Biochemist: The target is a YdhG-like domain-containing protein from Enterovibrio, and the sequence may be one domain of it.
Target sequence: MRTDVEEKLNSFPTQVRNALFSITSEIEKVAEKIGKNVDTSLKWGQPSFVVKGGTAVRLDWDAANPDYVIILFHCQTQLIETFREVMPEAFIYKGKRAIWLPINQPVPNEYLNTCIEVAFTYKSRKGLFLLGL
Starting binder, a minibinder of 89 residues: NSGRRHRERFTIEEEGERFRVEILYDERRGRYHIFARSLDTGESESFSTPRRFFRHDDRREFRRRMERLIRLLMRWLIKKGLERLRAAQ

Folding the sequences together gives this model.
Amino acid sequence: MRTDVEEKLNSFPTQVRNALFSITSEIEKVAEKIGKNVDTSLKWGQPSFVVKGGTAVRLDWDAANPDYVIILFHCQTQLIETFREVMPEAFIYKGKRAIWLPINQPVPNEYLNTCIEVAFTYKSRKGLFLLGL
Amino acid sequence: NSGRRHRERFTIEEEGERFRVEILYDERRGRYHIFARSLDTGESESFSTPRRFFRHDDRREFRRRMERLIRLLMRWLIKKGLERLRAAQ
């Protein structure tokens, strides 16, 4: 993980940091499963994770909504719209970009891993009905 | 459980176009398979989704969600049929 990304993640309140690091663990597991290396960066102060052939998974937290961490996807990918259609009960979805995860609950890793894998294989899924889900 | 497979087949109309729809409930493999074919254009498509993505404690919600997915598939096929027709002109 790039040093500035790790420093950003460590800058969050402890419970938020722990939740975000749990998500980064799942990101690395999915990337390993599909045989890809994760490129990390900061985009607008948001930790950003991407693999070759995919679209970025970004992480955030906003003190205005302190009980949630946020997973962001590019709005033009239609990932959020697709996830809302296919797994409407899995997450809280906001707008065209965001999954909101309560920090005081276990992360639903099976659903999360599905979302990450779709993001990381996005270019091969683009144009398929419901992104091939 | 127990490897039971159940099929549901019907004809339905969406936006004035008729479709043959088949749903395979593969409980053993934990997946639902949905197939649709337009009877007017011949376009067809299928997809597979895990059964765990559905609520099983509310039959109305289960049916409503299944029907929504089928409607999305039919609308996708209507769009493909229009694109095919325009490409043939």
Every structure and every effect we discuss is computed, taken from predicted models scored at their binding interface, and none of it is measured. The first step makes three mutations in the binder: R51->Y and R52->L in a loop, and L77->I in helix 1. How does it fare against the start?

Structural biologist: The triple mutant is superior by the score and becomes the template. R52 packs on the target's E110, forms a salt bridge with it, and makes a backbone H-bond to Y111. L52 gives up the salt bridge but keeps the backbone bond and packs on both E110 and Y111. Greasy contact with Y111 may repay the lost charge pair. Residues 51 and 77 have no steady target contact before or after, yet the three changes arrive together, so none earns the credit alone.

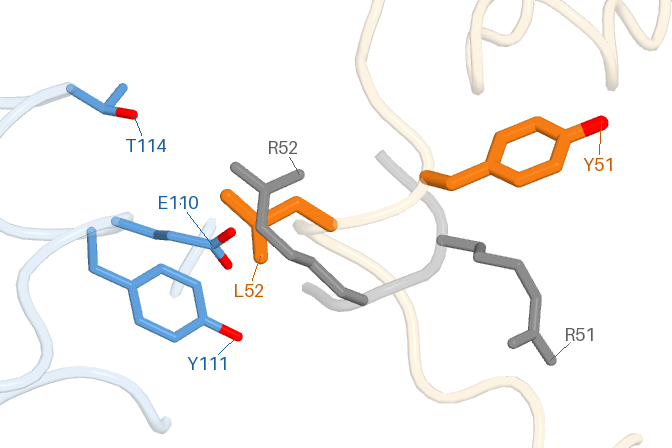
Close-up of binder mutations R52->L and R51->Y near target residues E110, Y111 and T114, with old side chains gray, new ones orange and the target blue. The close-ups each come from a single predicted structure, whose polar contacts are dashed; the description keeps to bonds found in a majority of the models.

Biochemist: The next step combines F47->I in strand 4 with R65->A and L72->H in helix 1. What happens?

Structural biologist: This is predicted to be strongly deleterious, so the template stays. In the template, F47 packs on the target's F129, L130 and L133, R65 H-bonds to the backbone of V86 and packs on P88, and L72 packs on E85 and F129. With the mutations, the model finds no reliable placement for the binder, so there are no new contacts to read. The step removes an aromatic ring, a positive charge and a greasy side chain at once, and any of these losses could matter.

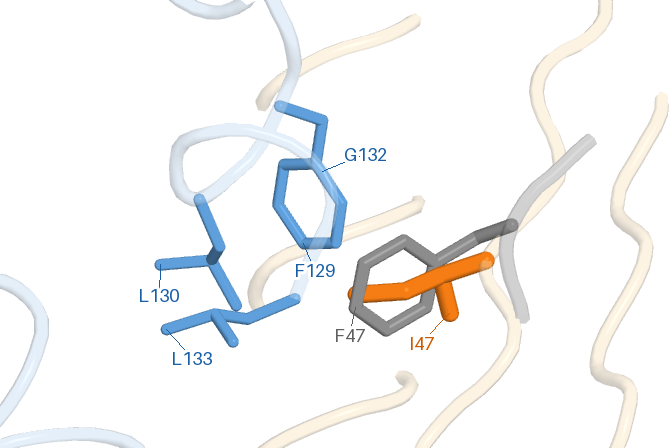
Close-up of binder mutation F47->I near target residues F129, L130, G132 and L133.

Biochemist: Now a single mutation in strand 4, T49->K. T49 only grazes the target's L133. Does lysine do better?

Structural biologist: It is far inferior by the score, and the template is unchanged. That is striking, because K49 gains contacts: it packs on V86 and L133, and its side chain H-bonds to the backbone of L133. Its neighbors pay, though. F47 loses L130 and L133, and F53 loses L133. Perhaps the long, charged side chain crowds out the greasy packing around L133.

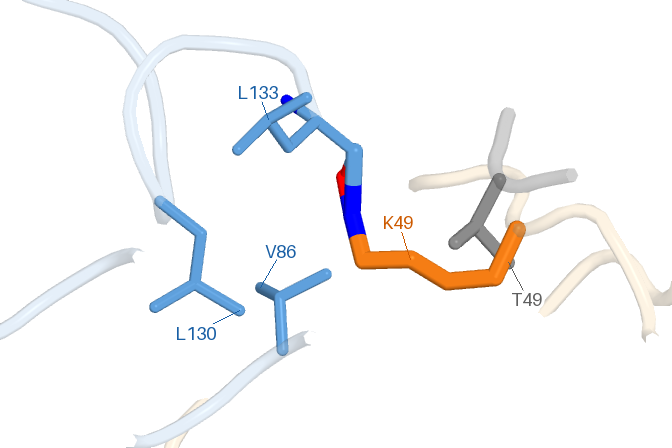
Close-up of binder mutation T49->K near target residues V86, L130 and L133.

Biochemist: Same position, but with a side chain close to threonine in size: T49->V?

Structural biologist: Also deleterious by prediction, though less severely than lysine, and it is not carried forward. V49 still just brushes L133, while F47 and F53 both lose their packing on that residue. Valine is about as big as threonine but has no hydroxyl, so a small polar side chain may be what suits this spot.

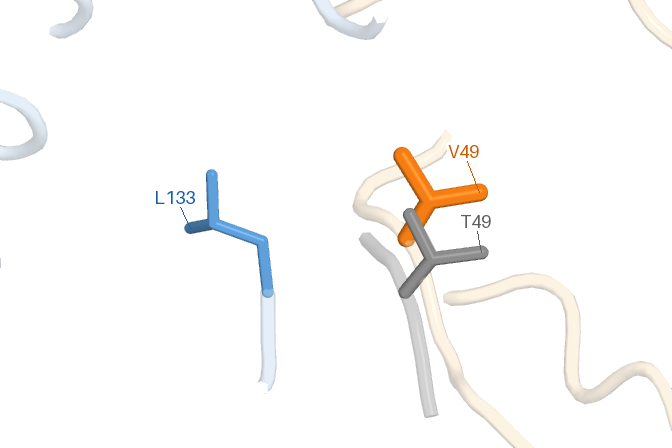
Close-up of binder mutation T49->V near target residue L133.

Biochemist: Back to position 47 in strand 4, this time alone: F47->Y?

Structural biologist: This one is predicted to be beneficial, and Y47 enters the template. The ring still packs on F129, L130 and L133, and the side chain now also H-bonds to the backbone of L133. The likely reason is simple: tyrosine keeps the aromatic surface and adds a polar group that finds a partner.

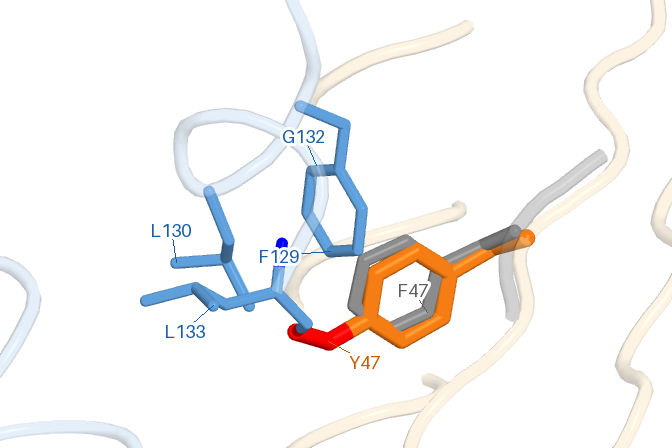
Close-up of binder mutation F47->Y near target residues F129, L130, G132 and L133.

Biochemist: Next come three together: T49->H in strand 4, plus L69->Y and L73->F in helix 1. Both leucines pack on F129.

Structural biologist: The combination is far inferior by the score, so the template holds. Contacts alone don't explain it. H49 packs on V86 and L133 and H-bonds to the backbone of L133. Y69 leaves F129, packs on E85 and H-bonds to the backbone of E85 and V86. F73 stays on F129, while W76 loses G127. All three new side chains are bulkier, which may strain the fit, but the step can't say which one does the harm.

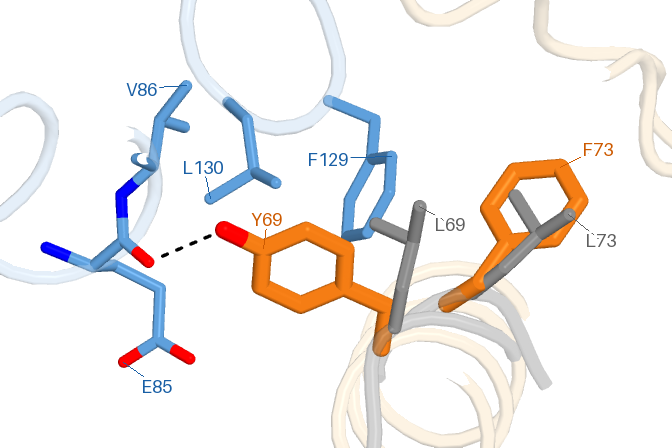
Close-up of binder mutations L69->Y and L73->F near target residues E85, V86, F129 and L130.

Biochemist: And S48->K in strand 4 with L72->E and W76->Y in helix 1?

Structural biologist: Strongly deleterious, according to the prediction; the template remains as it is. Beforehand, S48 skims G132 and L133, L72 packs on E85 and F129, and W76 covers G127, L128 and F129. Afterward the binder has no trustworthy pose. One plausible contributor is L72->E, which sets a negative charge where the target already has E85, but the three mutations can't be separated.

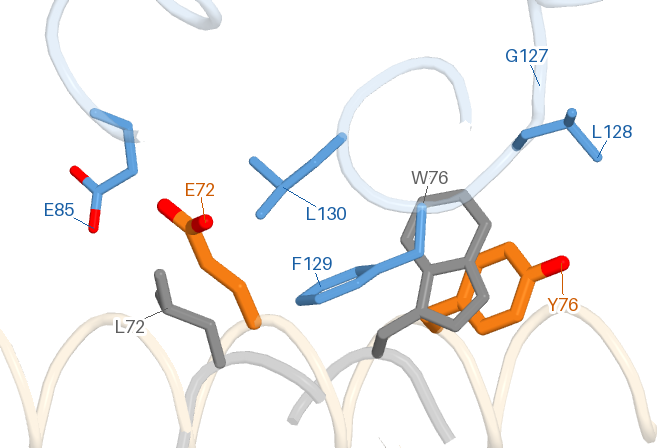
Close-up of binder mutations W76->Y and L72->E near target residues E85, G127, L128, F129 and L130.

Biochemist: What about E43->A in strand 4?

Structural biologist: It is predicted to be neutral, and the template keeps E43. Neither side chain has steady contact with the target, which fits the lack of effect.

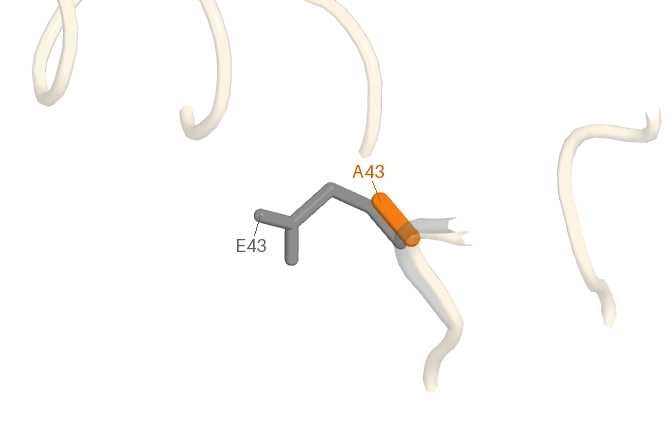
Close-up of binder mutation E43->A, with no target residue close enough to be drawn.

Biochemist: The next step changes L52->N and F53->R in the loop, and R68->E in helix 1.

Structural biologist: Much inferior by the score, so the template is retained. L52 packs on E110 and Y111 and makes a backbone H-bond to Y111; N52 has no steady contact. F53 packs on V86, M87 and L133, but R53 keeps only V86. R68 has a salt bridge with E85, whereas E68 puts like charges side by side. Lost greasy packing and charge repulsion both look harmful, in unknown proportions.

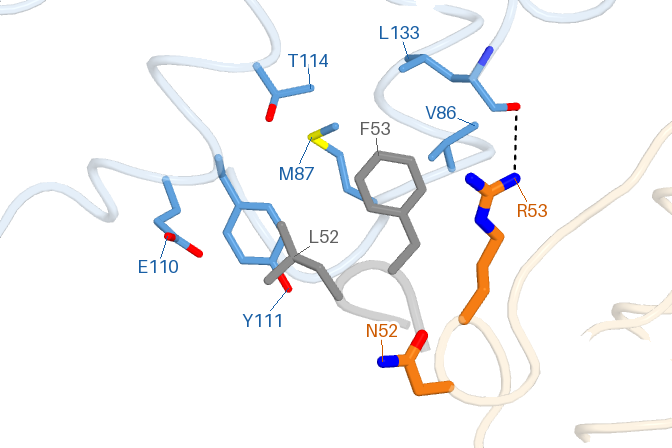
Close-up of binder mutations F53->R and L52->N near target residues V86, M87, E110, Y111, T114 and L133.

Biochemist: Then Y47->H in strand 4, L52->Y in the loop and L69->F in helix 1, all aromatic replacements?

Structural biologist: The trio comes out neutral in the predictions, and it isn't adopted. H47 still packs on F129 and L133 and H-bonds to the backbone of L133, but trades L130 for G132. Y52 keeps the contacts of L52 and adds an H-bond to T114. F69 stays on F129 and reaches L130. The extra contacts bring no net gain; the three may be equivalent swaps, or may offset one another.

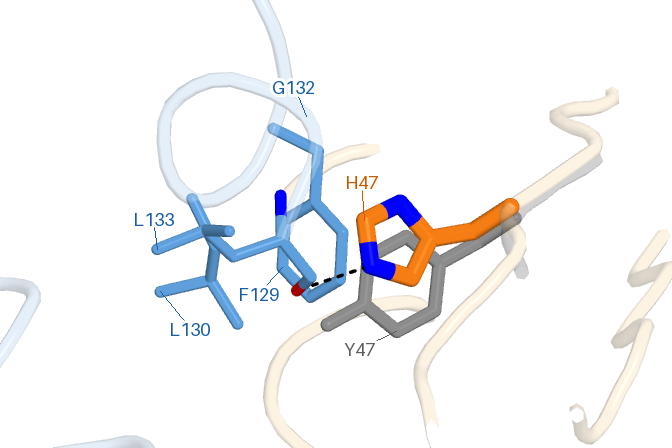
Close-up of binder mutation Y47->H near target residues F129, L130, G132 and L133.

Biochemist: S48->V on its own, in strand 4?

Structural biologist: Inferior by the score, and the template keeps S48. Serine's light touch on G132 and L133 disappears. Nearby, L52 loses its backbone H-bond to Y111 and F53 loses L133, while P50 gains V86. The shift in the neighbors probably costs more than the serine contact itself.

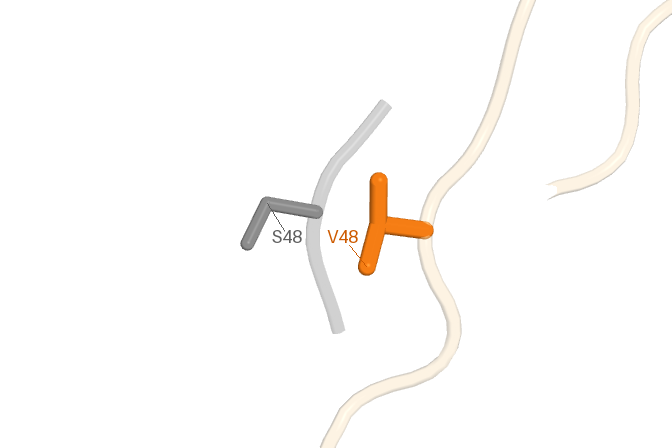
Close-up of binder mutation S48->V, with no target residue close enough to be drawn.

Biochemist: Position 69 in helix 1 again, now alone: L69->R?

Structural biologist: Predicted to be beneficial, so R69 joins the template. The side chain leaves F129 and packs on V86 and L130 instead. Y47 and R65 each lose an H-bond to the target's backbone in this model, so the gain isn't a matter of more bonds. Arginine's long carbon chain can cover greasy residues while its charged end stays in water, which may be why it works here.

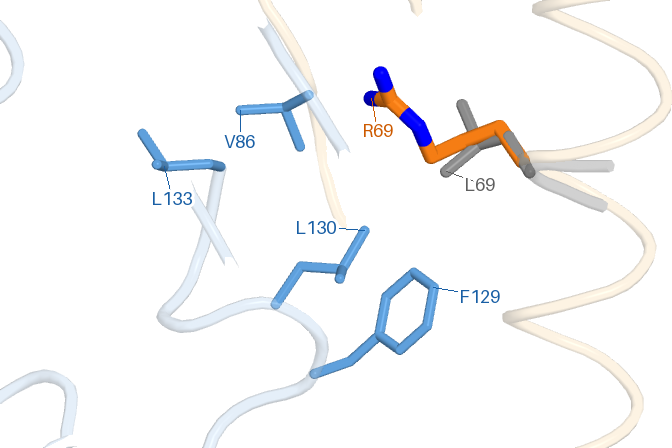
Close-up of binder mutation L69->R near target residues V86, F129, L130 and L133.

Biochemist: With R69 in place, does S48->V behave differently?

Structural biologist: Yes, here it is neutral by prediction, though still no reason to change the template. V48 skims G132 and L133 just as S48 does, and R55 swaps its salt bridge from E89 to E110. The verdict on valine therefore depends on its surroundings.

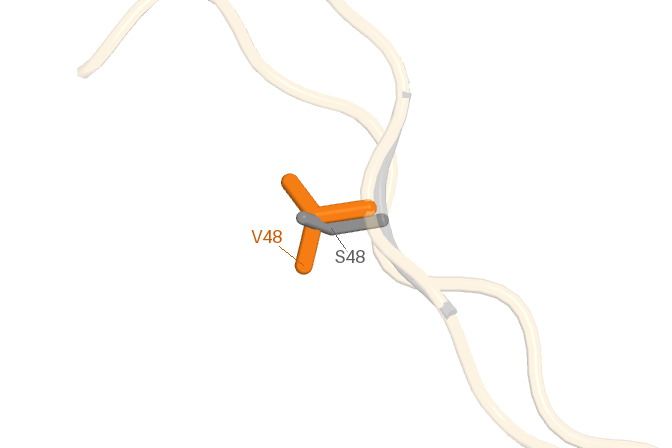
Close-up of binder mutation S48->V in the R69 template, with no target residue close enough to be drawn.

Biochemist: And E43->A in this newer template?

Structural biologist: Neutral once more, and not carried forward. Position 43 still has no steady contact with the target.

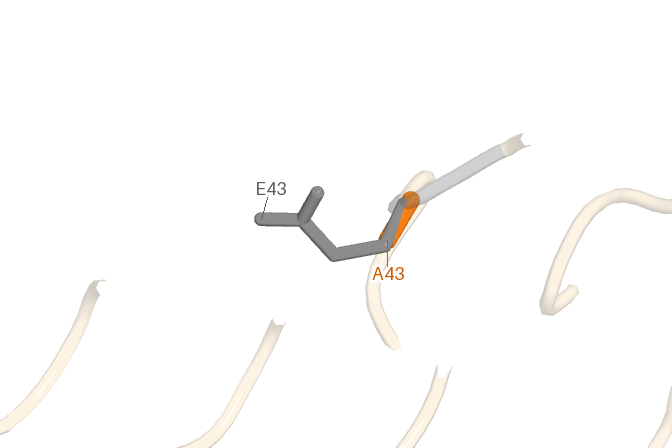
Close-up of binder mutation E43->A in the R69 template, with no target residue close enough to be drawn.

Biochemist: L82->E, farther along helix 1?

Structural biologist: It scores level with the template, which stays put. Neither leucine nor glutamate steadily meets the target, so even a new charge goes unnoticed.

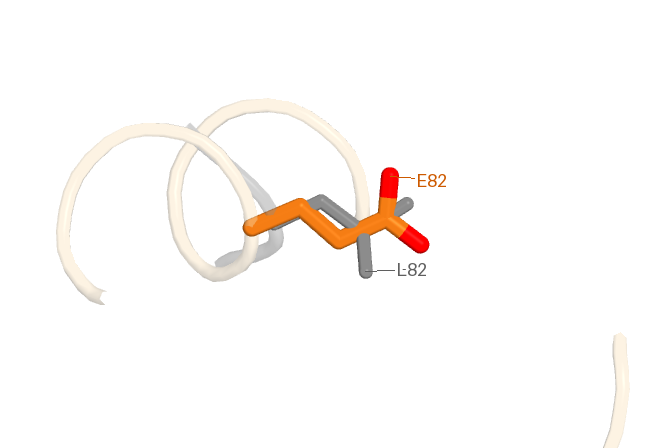
Close-up of binder mutation L82->E, with no target residue close enough to be drawn.

Biochemist: R5->I, in strand 1?

Structural biologist: This too is predicted to be neutral, and the template keeps R5. Position 5 has no steady target contact either way. Elsewhere, R55 moves its salt bridge from E89 to E110, and R65 exchanges packing on P88 for an H-bond to the backbone of V86. Those exchanges seem to balance out.

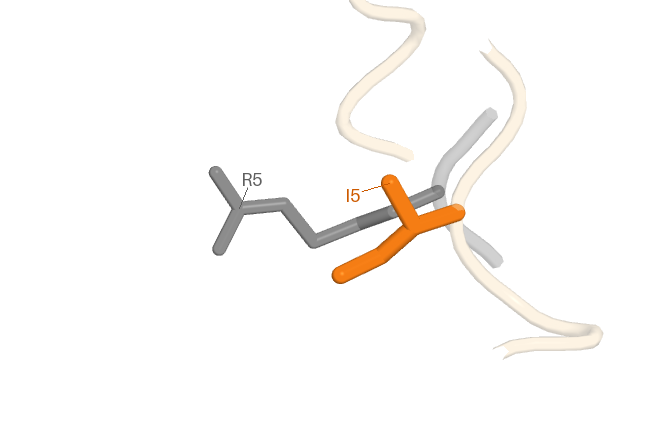
Close-up of binder mutation R5->I, with no target residue close enough to be drawn.

Biochemist: So which design stands as the overall best?

Structural biologist: The template with R51->Y, R52->L, L77->I, F47->Y and L69->R. It is far superior to the start by the score, and its modelled interface is confident.
Final binder: NSGRRHRERFTIEEEGERFRVEILYDERRGRYHIFARSLDTGESESYSTPYLFFRHDDRREFRRRMERRIRLLMRWIIKKGLERLRAAQ

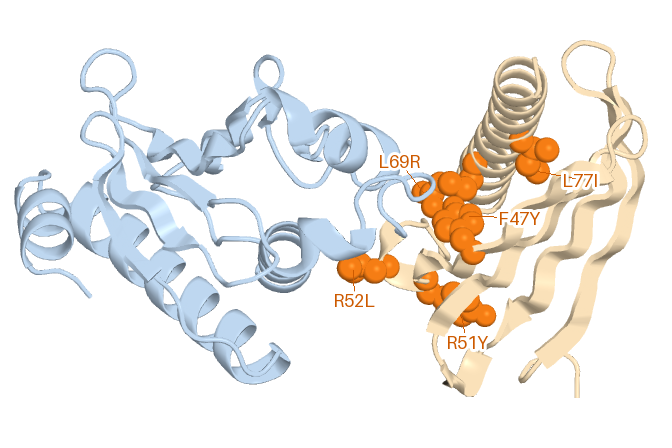
The whole final complex, target pale blue and binder pale orange, with side chains that differ from the start shown as orange spheres.

Biochemist: What does this target want from a binder, then?

Structural biologist: The predictions favor greasy and aromatic side chains against its exposed greasy patch. Y47, F53, L72, L73 and W76 cover V86, M87, F129 and L133 among them. At 47, tyrosine beats phenylalanine on its own; histidine is tolerated in a combination, and isoleucine appears only in a failed one. L52 suits E110 and Y111, and tyrosine may serve there too.

Biochemist: And the charges?

Structural biologist: The target's E85, E89 and E110 favor positive partners. R68 pairs with E85, and R55 with E89 or E110. R65 lies by V86 and P88. At 69, arginine alone improves on leucine by resting on V86 and L130.

Biochemist: What should a designer avoid?

Structural biologist: Replacing T49 is the clearest risk: valine and lysine each score worse alone, so keep it small and polar. Valine at 48 never helps. Negative charge at 68 or 72, or arginine at 53, looks unwise, though each was seen only in failed combinations. Positions 5, 43 and 82 lie outside the interface, and the mutations tried there change little. Finally, don't just count contacts: K49 gains several and is still predicted to be much worse.